User: The target is an S1 motif domain-containing protein from Acidimicrobiales.

Target sequence: MVEGTVVRVDKDEVLLDIGYKSEGVIPPRELPIRNGVDPSEIFAVGEKIEAVVLQREDKEGRLVLSKKRAQYERAWGGNRGDQRG

Starting minibinder sequence: SNRREEVRRLFREARRLVRELLRAGKDKRAVRRLLYKIVRAIIRIERIGGPRDRRRAERLQKALRRVVRNGDREGLLRAVNQ

Backbone model:
């Protein structure tokens, strides 16, 4: 679990600064929003959010992050495992 | 002292960027680039600054969010100048 600051919100994805030399990216499937919702309606530049690292990069130099996974882990007290619906 | 000077420079840079943001009008590419630079300056202040600098950075982050959601660029200008 890492904390980052939103540095850019694009049409489908959110970029975070998490204290690394590389930025992290939350792809559309890992944002906790319904299909068709613009991420800019939910996330704003300057907002602090927590995310989970799904993939350590080094193909393109970015980390792939998940906000869905972070929300699940926080909601269940840090016990990951199977989610409930 | 190096850290304090860097914090002062970062606040000065943020003020300059916010003034540019006010002048950018409807230029979407300029606005995106300026918001990116502003937030990066604020993050750096938060990382290397002391407790008071971090509180100021937090207020700036809130004001920046209002720019994005409500277009309140003048609120950000006021916040960066306090």
């Amino acid at each position: 679990m890492v904390e980052g600051t939103v540095v850019r919100v694009d049409k489908d994805e959110v970029l975070l600064d998490i204290g690394y030399k590389s930025e992290g990216v939350i792809p559309p499937r890992e944002l906790p929003i319904r299909n068709g919702v613009d991420p800019s309606e939910i996330f704003a530049v300057g907002e602090k959010i927590e995310a989970v690292v799904l993939q350590r990069e080094d193909k393109e130099g970015r980390l792939v992050l998940s906000k869905k996974r972070a929300q699940y882990e926080r909601a269940w007290g840090g016990n990951r495992g199977d989610q409930r619906g | 002292s190096n850290r304090r000077e860097e914090v002062r420079r970062l606040f000065r840079e943020a003020r300059r960027l916010v003034r540019e943001l006010l002048r950018a009008g409807k230029d979407k590419r300029a606005v995106r680039r300026l918001l990116y630079k502003i937030v990066r300056a604020i993050i750096r202040i938060e990382r290397i600054g002391g407790p008071r600098d971090r509180r100021r950075a937090e207020r700036l982050q809130k004001a920046l969010r209002r720019v994005v959601r409500n277009g309140d660029r003048e609120g950000l200008l006021r916040a960066v100048n306090q």

Advisor: All structures and binding outcomes discussed here are computed predictions, not measurements.

User: The first variant changes the binder's Arg65 to Val, in helix 3. The starting design has no reliable docked position, so the arginine has no contacts to describe. What happens?

Advisor: The result is a large predicted gain. The binder now settles onto the target, with Val65 against target Gly46. Glycine leaves its backbone exposed, and a compact nonpolar side chain probably fits there better than a long, charged one. This variant becomes the parent sequence.

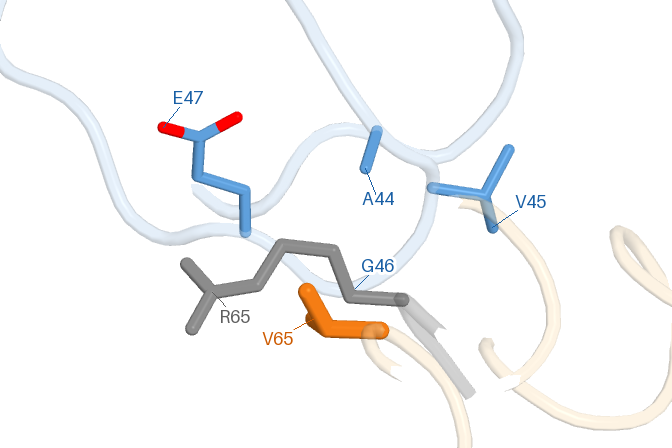
Arg65 to Val near target Ala44, Val45, Gly46 and Glu47, with the old side chain gray, the new one orange and target residues blue. Dashes in these pictures mark polar contacts in a single prediction; a bond that most other predictions lack is treated as absent in the text.

User: What about binder Val65 to Ala with Arg73 to Lys? Val65 rests on target Gly46, while Arg73, in helix 4, has no consistent partner.

Advisor: Predicted affinity falls sharply, and the docking becomes uncertain. Alanine may be too short to cover Gly46, though the two mutations cannot be judged separately.

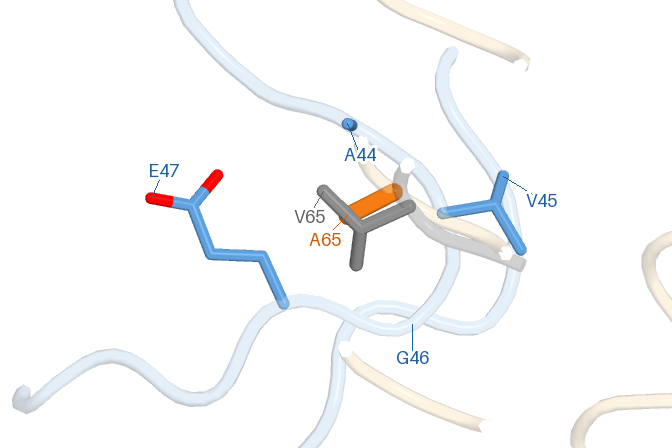
Val65 to Ala beside target Ala44, Val45, Gly46 and Glu47.

User: In binder helix 2, Arg40 lies against target Asp17 and forms salt bridges with it and Glu23, while Ile43 touches target Thr5 and Asp17. How do Arg40 to Phe and Ile43 to Asn fare together?

Advisor: They are predicted to destabilize the complex greatly, leaving no dependable binding mode. Phenylalanine cannot pair with acids and asparagine offers less nonpolar surface, so either could be responsible.

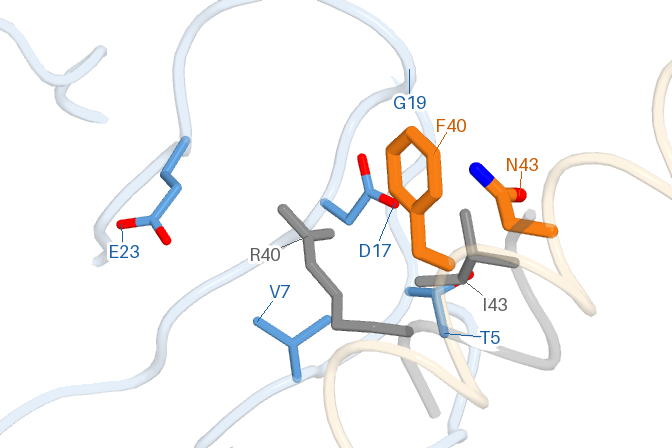
Arg40 to Phe and Ile43 to Asn near target Thr5, Val7, Asp17 and Glu23.

User: Binder Leu64, in helix 3, only grazes target Val45 and Gly46. What does Leu64 to Trp do?

Advisor: It brings a large predicted loss, with no clear placement of the binder. A light contact need not mean spare room: the indole ring may crowd the target or the binder's own helices.

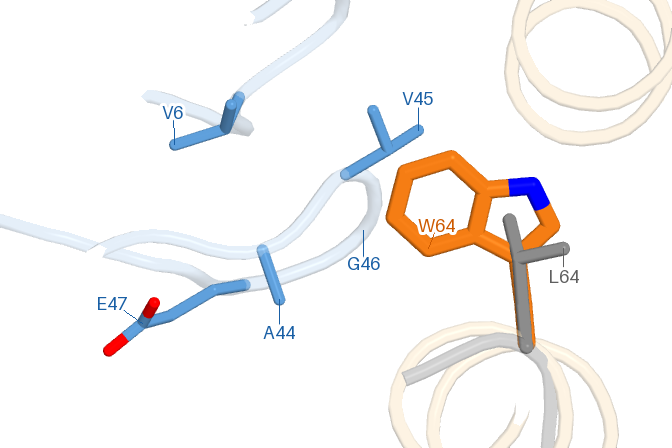
Leu64 to Trp, overlaid on the parent's pose near target Val45 and Gly46.

User: And binder Arg40 to Asn alone, replacing the partner of target Asp17 and Glu23?

Advisor: Predicted affinity is far lower, and no trustworthy complex emerges. Asparagine is polar but short and neutral, which suggests that these two acids need a positive charge with some reach.

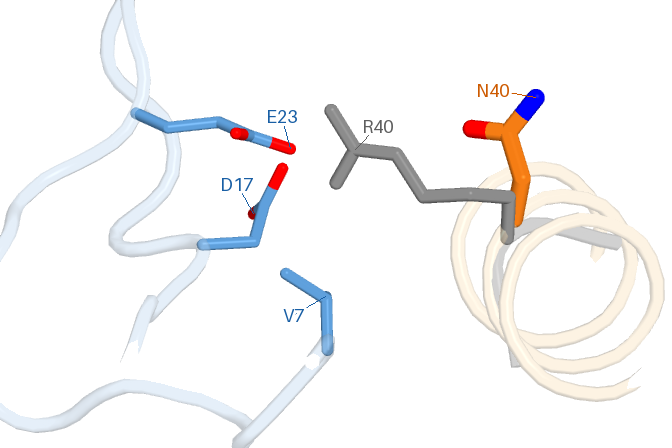
Arg40 to Asn, overlaid on the parent's pose near target Asp17 and Glu23.

User: Binder Arg69, in helix 3, hydrogen-bonds to the backbone of target Ile42, leans on Ala44 and makes a salt bridge with Glu47. What follows from Arg69 to Phe?

Advisor: A steep predicted loss follows, and the binder's position becomes unclear. An aromatic ring might cover Ala44, but it can supply neither the hydrogen bond nor the charge, which probably accounts for the drop.

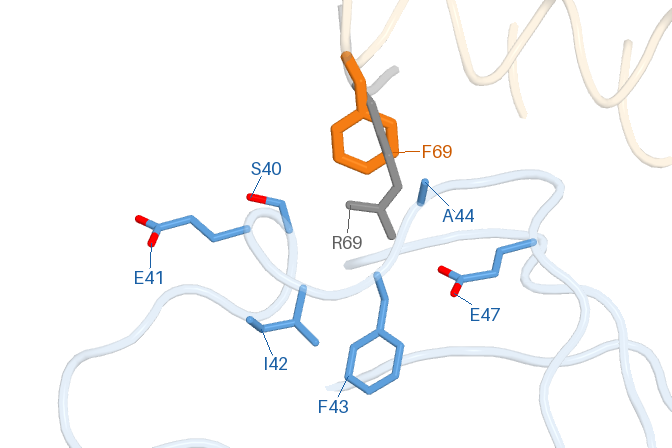
Arg69 to Phe, overlaid on the parent's pose near target Ile42, Ala44 and Glu47.

User: How does binder Arg40 to Lys compare? The arginine both touches target Asp17 and pairs with Asp17 and Glu23.

Advisor: Predicted affinity rises. Lys40 keeps both salt bridges, although it no longer packs against Asp17. Nearby, binder Tyr36 gains packing on target Glu23, and binder Arg47 gains a salt bridge to Asp17. Lysine's smaller tip may preserve the charge while letting its neighbors move in. The parent sequence now carries Lys40 and Val65.

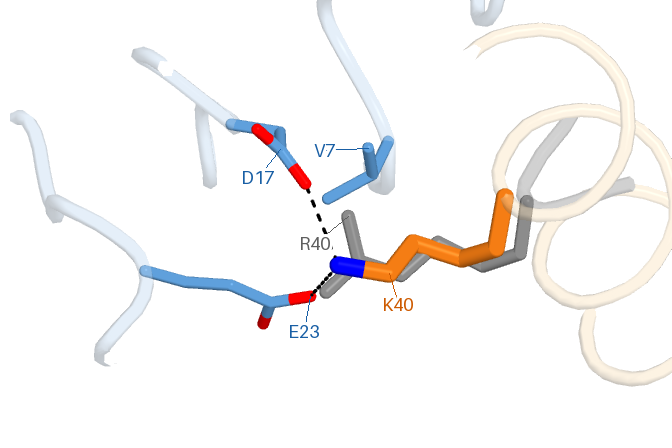
Arg40 to Lys beside target Val7, Asp17 and Glu23.

User: Binder Tyr36, in helix 2, sits against target Val7 and Glu23 and hydrogen-bonds to Glu23. What is the effect of Tyr36 to Trp?

Advisor: The mutation is predicted to destabilize the complex severely, and the docking is no longer reliable. Tryptophan is still aromatic, but it is bulkier and lacks the hydroxyl that likely ties tyrosine to Glu23.

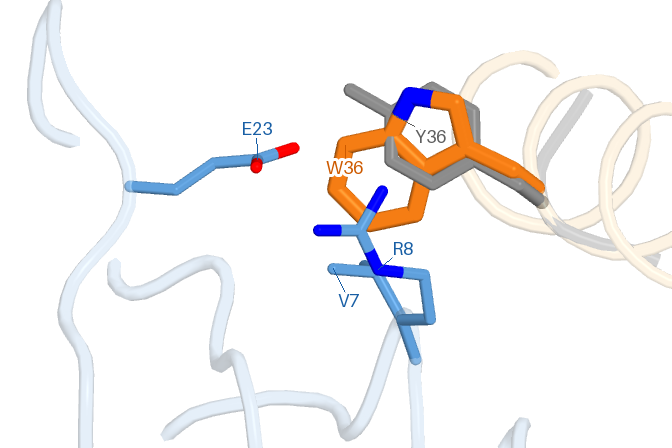
Tyr36 to Trp, overlaid on the parent's pose near target Val7, Arg8 and Glu23.

User: Suppose binder Arg47 to Phe is combined with Leu64 to Tyr. Arg47, in helix 2, pairs with target Asp17, and Leu64 brushes target Val45 and Gly46.

Advisor: That gives a large predicted loss without a settled binding mode. The variant removes a salt bridge and again puts a big ring at position 64, and either change might be enough.

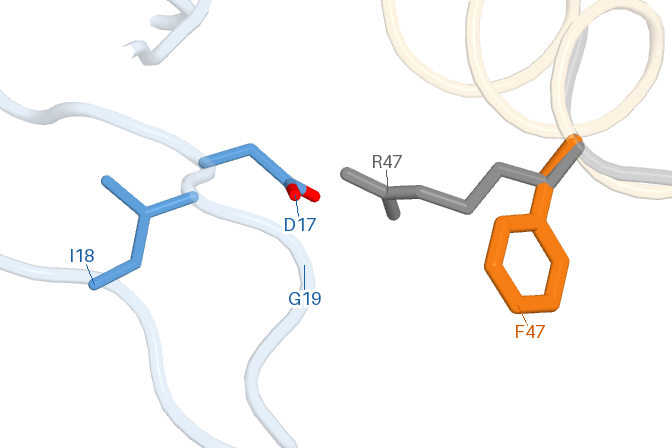
Arg47 to Phe, overlaid on the parent's pose near target Asp17, Ile18 and Gly19.

User: What about binder Ile43 to Met, where the isoleucine lies against target Thr5 and Asp17?

Advisor: Predicted affinity is much lower. Met43 touches the same two residues, but binder Arg47 loses its salt bridge to Asp17. The branched, stiffer isoleucine may hold this stretch in place better, though the contacts only partly explain so large a drop.

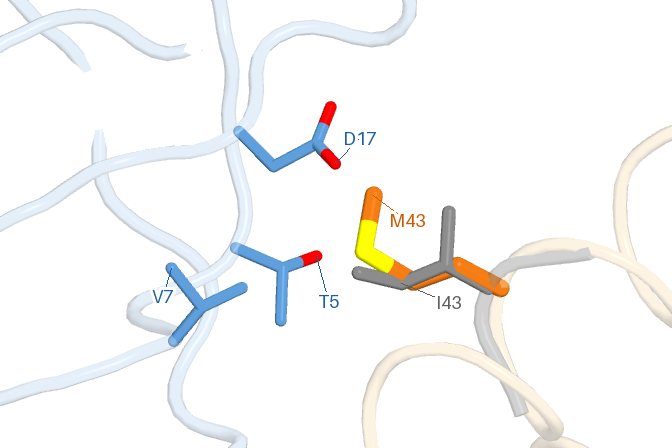
Ile43 to Met beside target Thr5, Val7 and Asp17.

User: Another variant pairs binder Ile43 to Met with Glu46 to Phe, also in helix 2. Ile43 contacts target Thr5 and Asp17, and Glu46 forms a salt bridge with target Lys48. How does it do?

Advisor: Predicted affinity again falls far below that of the parent sequence, and now the binder has no convincing placement. Methionine is already costly alone, so this says little about the value of the Glu46 salt bridge.

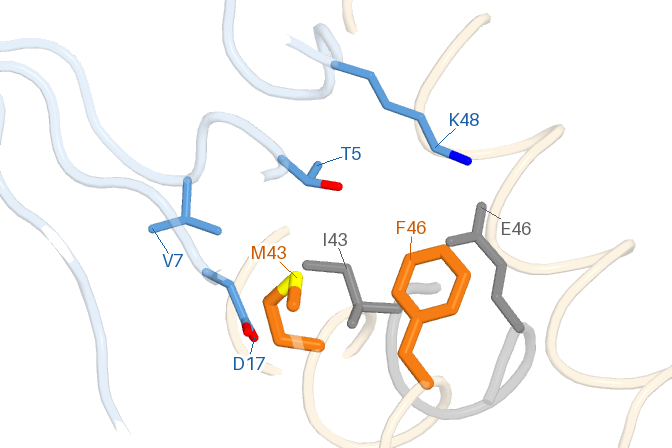
Ile43 to Met and Glu46 to Phe near target Thr5, Asp17 and Lys48.

User: What happens with binder Arg47 to Glu, at the salt bridge to target Asp17?

Advisor: There is a heavy predicted loss, and the arrangement of the complex becomes uncertain. Reversing the charge places an acid near Asp17, probably turning attraction into repulsion.

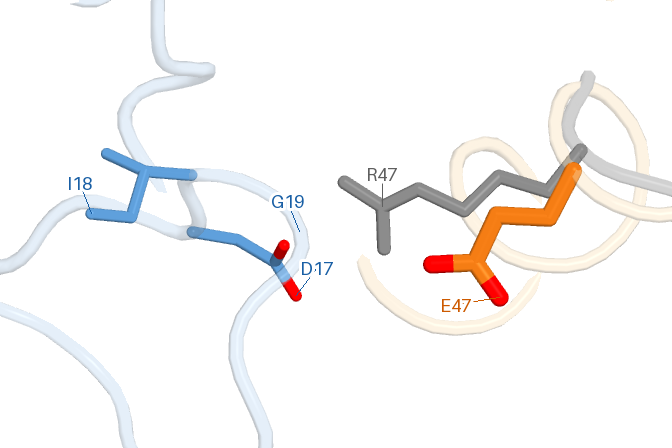
Arg47 to Glu, overlaid on the parent's pose near target Asp17, Ile18 and Gly19.

User: Binder Arg32, in helix 2, makes only glancing contact with target Arg8 and Asp10. How does Arg32 to Trp turn out?

Advisor: It is predicted to destabilize the complex markedly, with no dependable docking. Such faint contacts do not readily explain this. Arginine's attraction to Asp10 may matter, or the ring may fit poorly.

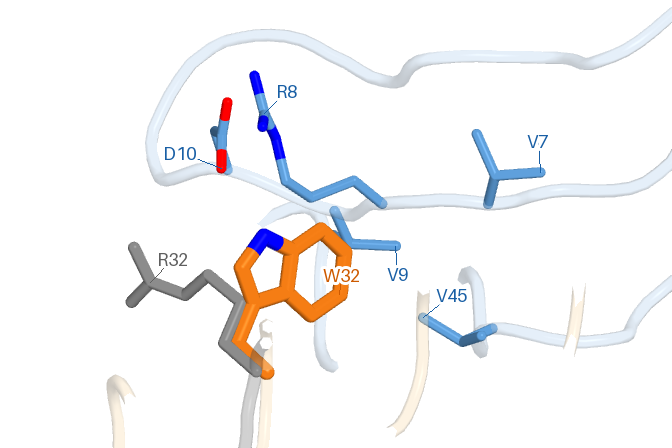
Arg32 to Trp, overlaid on the parent's pose near target Arg8, Val9 and Asp10.

User: And binder Arg69 to Ile, replacing the residue that engages target Ala44, Glu47 and the Ile42 backbone?

Advisor: Predicted affinity falls a long way. Ile69 makes no lasting contact with the target. As with phenylalanine, a nonpolar side chain seems unable to replace arginine's charge and hydrogen bonding.

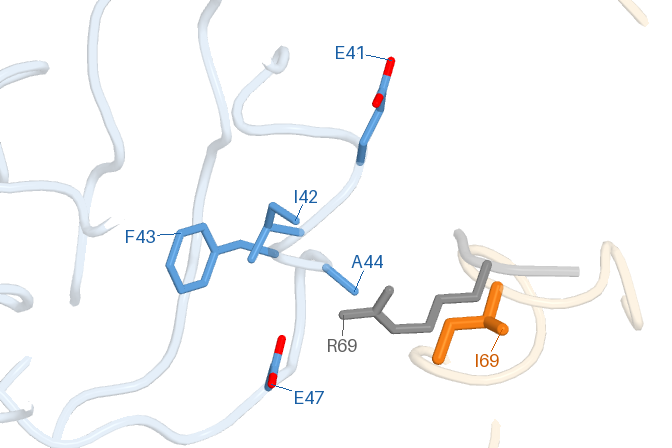
Arg69 to Ile near target Ile42, Ala44 and Glu47.

User: Binder Val39, in helix 2, nestles against target Val7 and Val45. Gln61, in helix 3, touches target Gly46 and hydrogen-bonds to its backbone. What comes of Val39 to Thr with Gln61 to Asp?

Advisor: The pair produces a large predicted loss and no well-defined complex. Threonine brings a hydroxyl into a nonpolar contact, while aspartate is shorter than glutamine and lacks its amide donor. Both are plausible causes, and their shares are unknown.

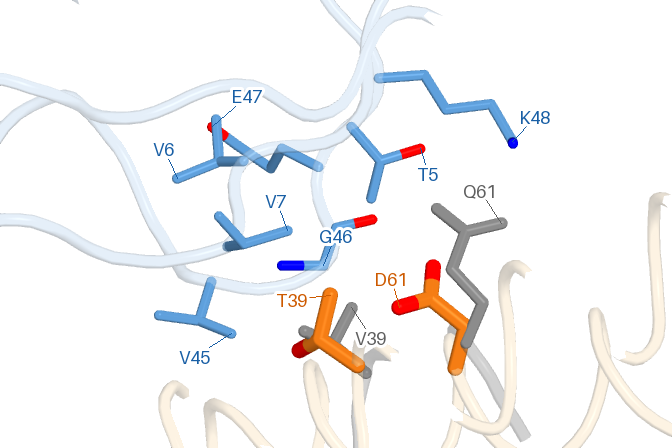
Val39 to Thr and Gln61 to Asp, overlaid on the parent's pose near target Val7, Val45 and Gly46.

User: Binder Val68, in helix 3, rests on target Ala44. What does Val68 to Ala do?

Advisor: Predicted affinity is lower, though the loss is more moderate. Ala68 still touches Ala44, but presumably covers less of it and offers no new interaction in return.

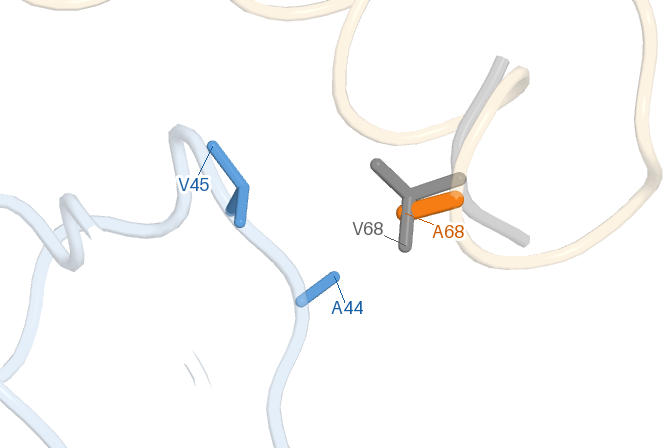
Val68 to Ala beside target Ala44 and Val45.

User: What about binder Glu46 to Lys with Val68 to Ser? Glu46 pairs with target Lys48, and Val68 contacts target Ala44.

Advisor: Together they yield a predicted gain, and this variant becomes the parent sequence. Ser68 stays against Ala44 and adds a hydrogen bond to the backbone of target Val45, which alanine's side chain cannot make. Lys46 gives up the salt bridge and puts a like charge near Lys48, which looks unfavorable locally. The new hydrogen bond may outweigh that, or the extra positive charge may suit a target face with several acids. Neither mutation appears alone, so neither can take the credit.

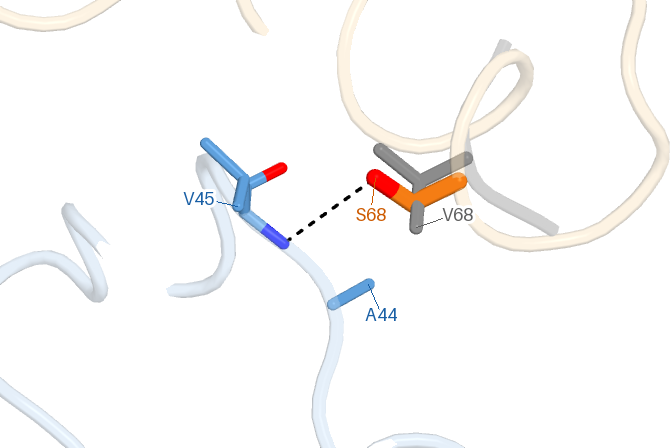
Val68 to Ser beside target Ala44 and Val45.

User: Which design is best overall, and what does this target want from a binder?

Advisor: The best carries Arg40 to Lys, Glu46 to Lys, Arg65 to Val and Val68 to Ser. Its modelled interface is confident, and its predicted affinity is far higher than at the start.

Final sequence: SNRREEVRRLFREARRLVRELLRAGKDKRAVRRLLYKIVKAIIRIKRIGGPRDRRRAERLQKALVRVSRNGDREGLLRAVNQ

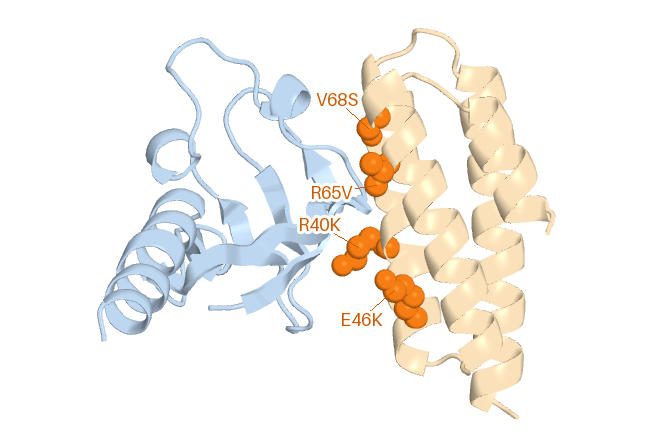
The final complex, with the target pale blue, the binder pale orange and the side chains that differ from the start as orange spheres.

The predictions favor a snug nonpolar center ringed by polar contacts. On binder helix 2, Leu35 and Val39 cover target Val45, Val39 and Tyr36 meet Val7, and the branched Ile43 sits on Thr5 and Asp17. Positive side chains face the target's acids: Lys40 at Asp17 and Glu23, and Arg32 at Asp10. Tyr36 adds a hydrogen bond to Glu23. Arg47 is also favored over glutamate, although its salt bridge is not seen in the final model.

Binder helix 3 follows the target's exposed backbone. It needs a compact nonpolar residue such as Val65 over Gly46, and it uses Gln61, Ser68 and Arg69 to hydrogen-bond to Gly46, Val45 and Ile42, respectively, with Arg69 also pairing with Glu47.

The predictions argue against tryptophan at binder positions 32, 36 and 64, neutral replacements at 40 and 69, an acid at 47, methionine at 43, arginine at 65 and alanine at 68.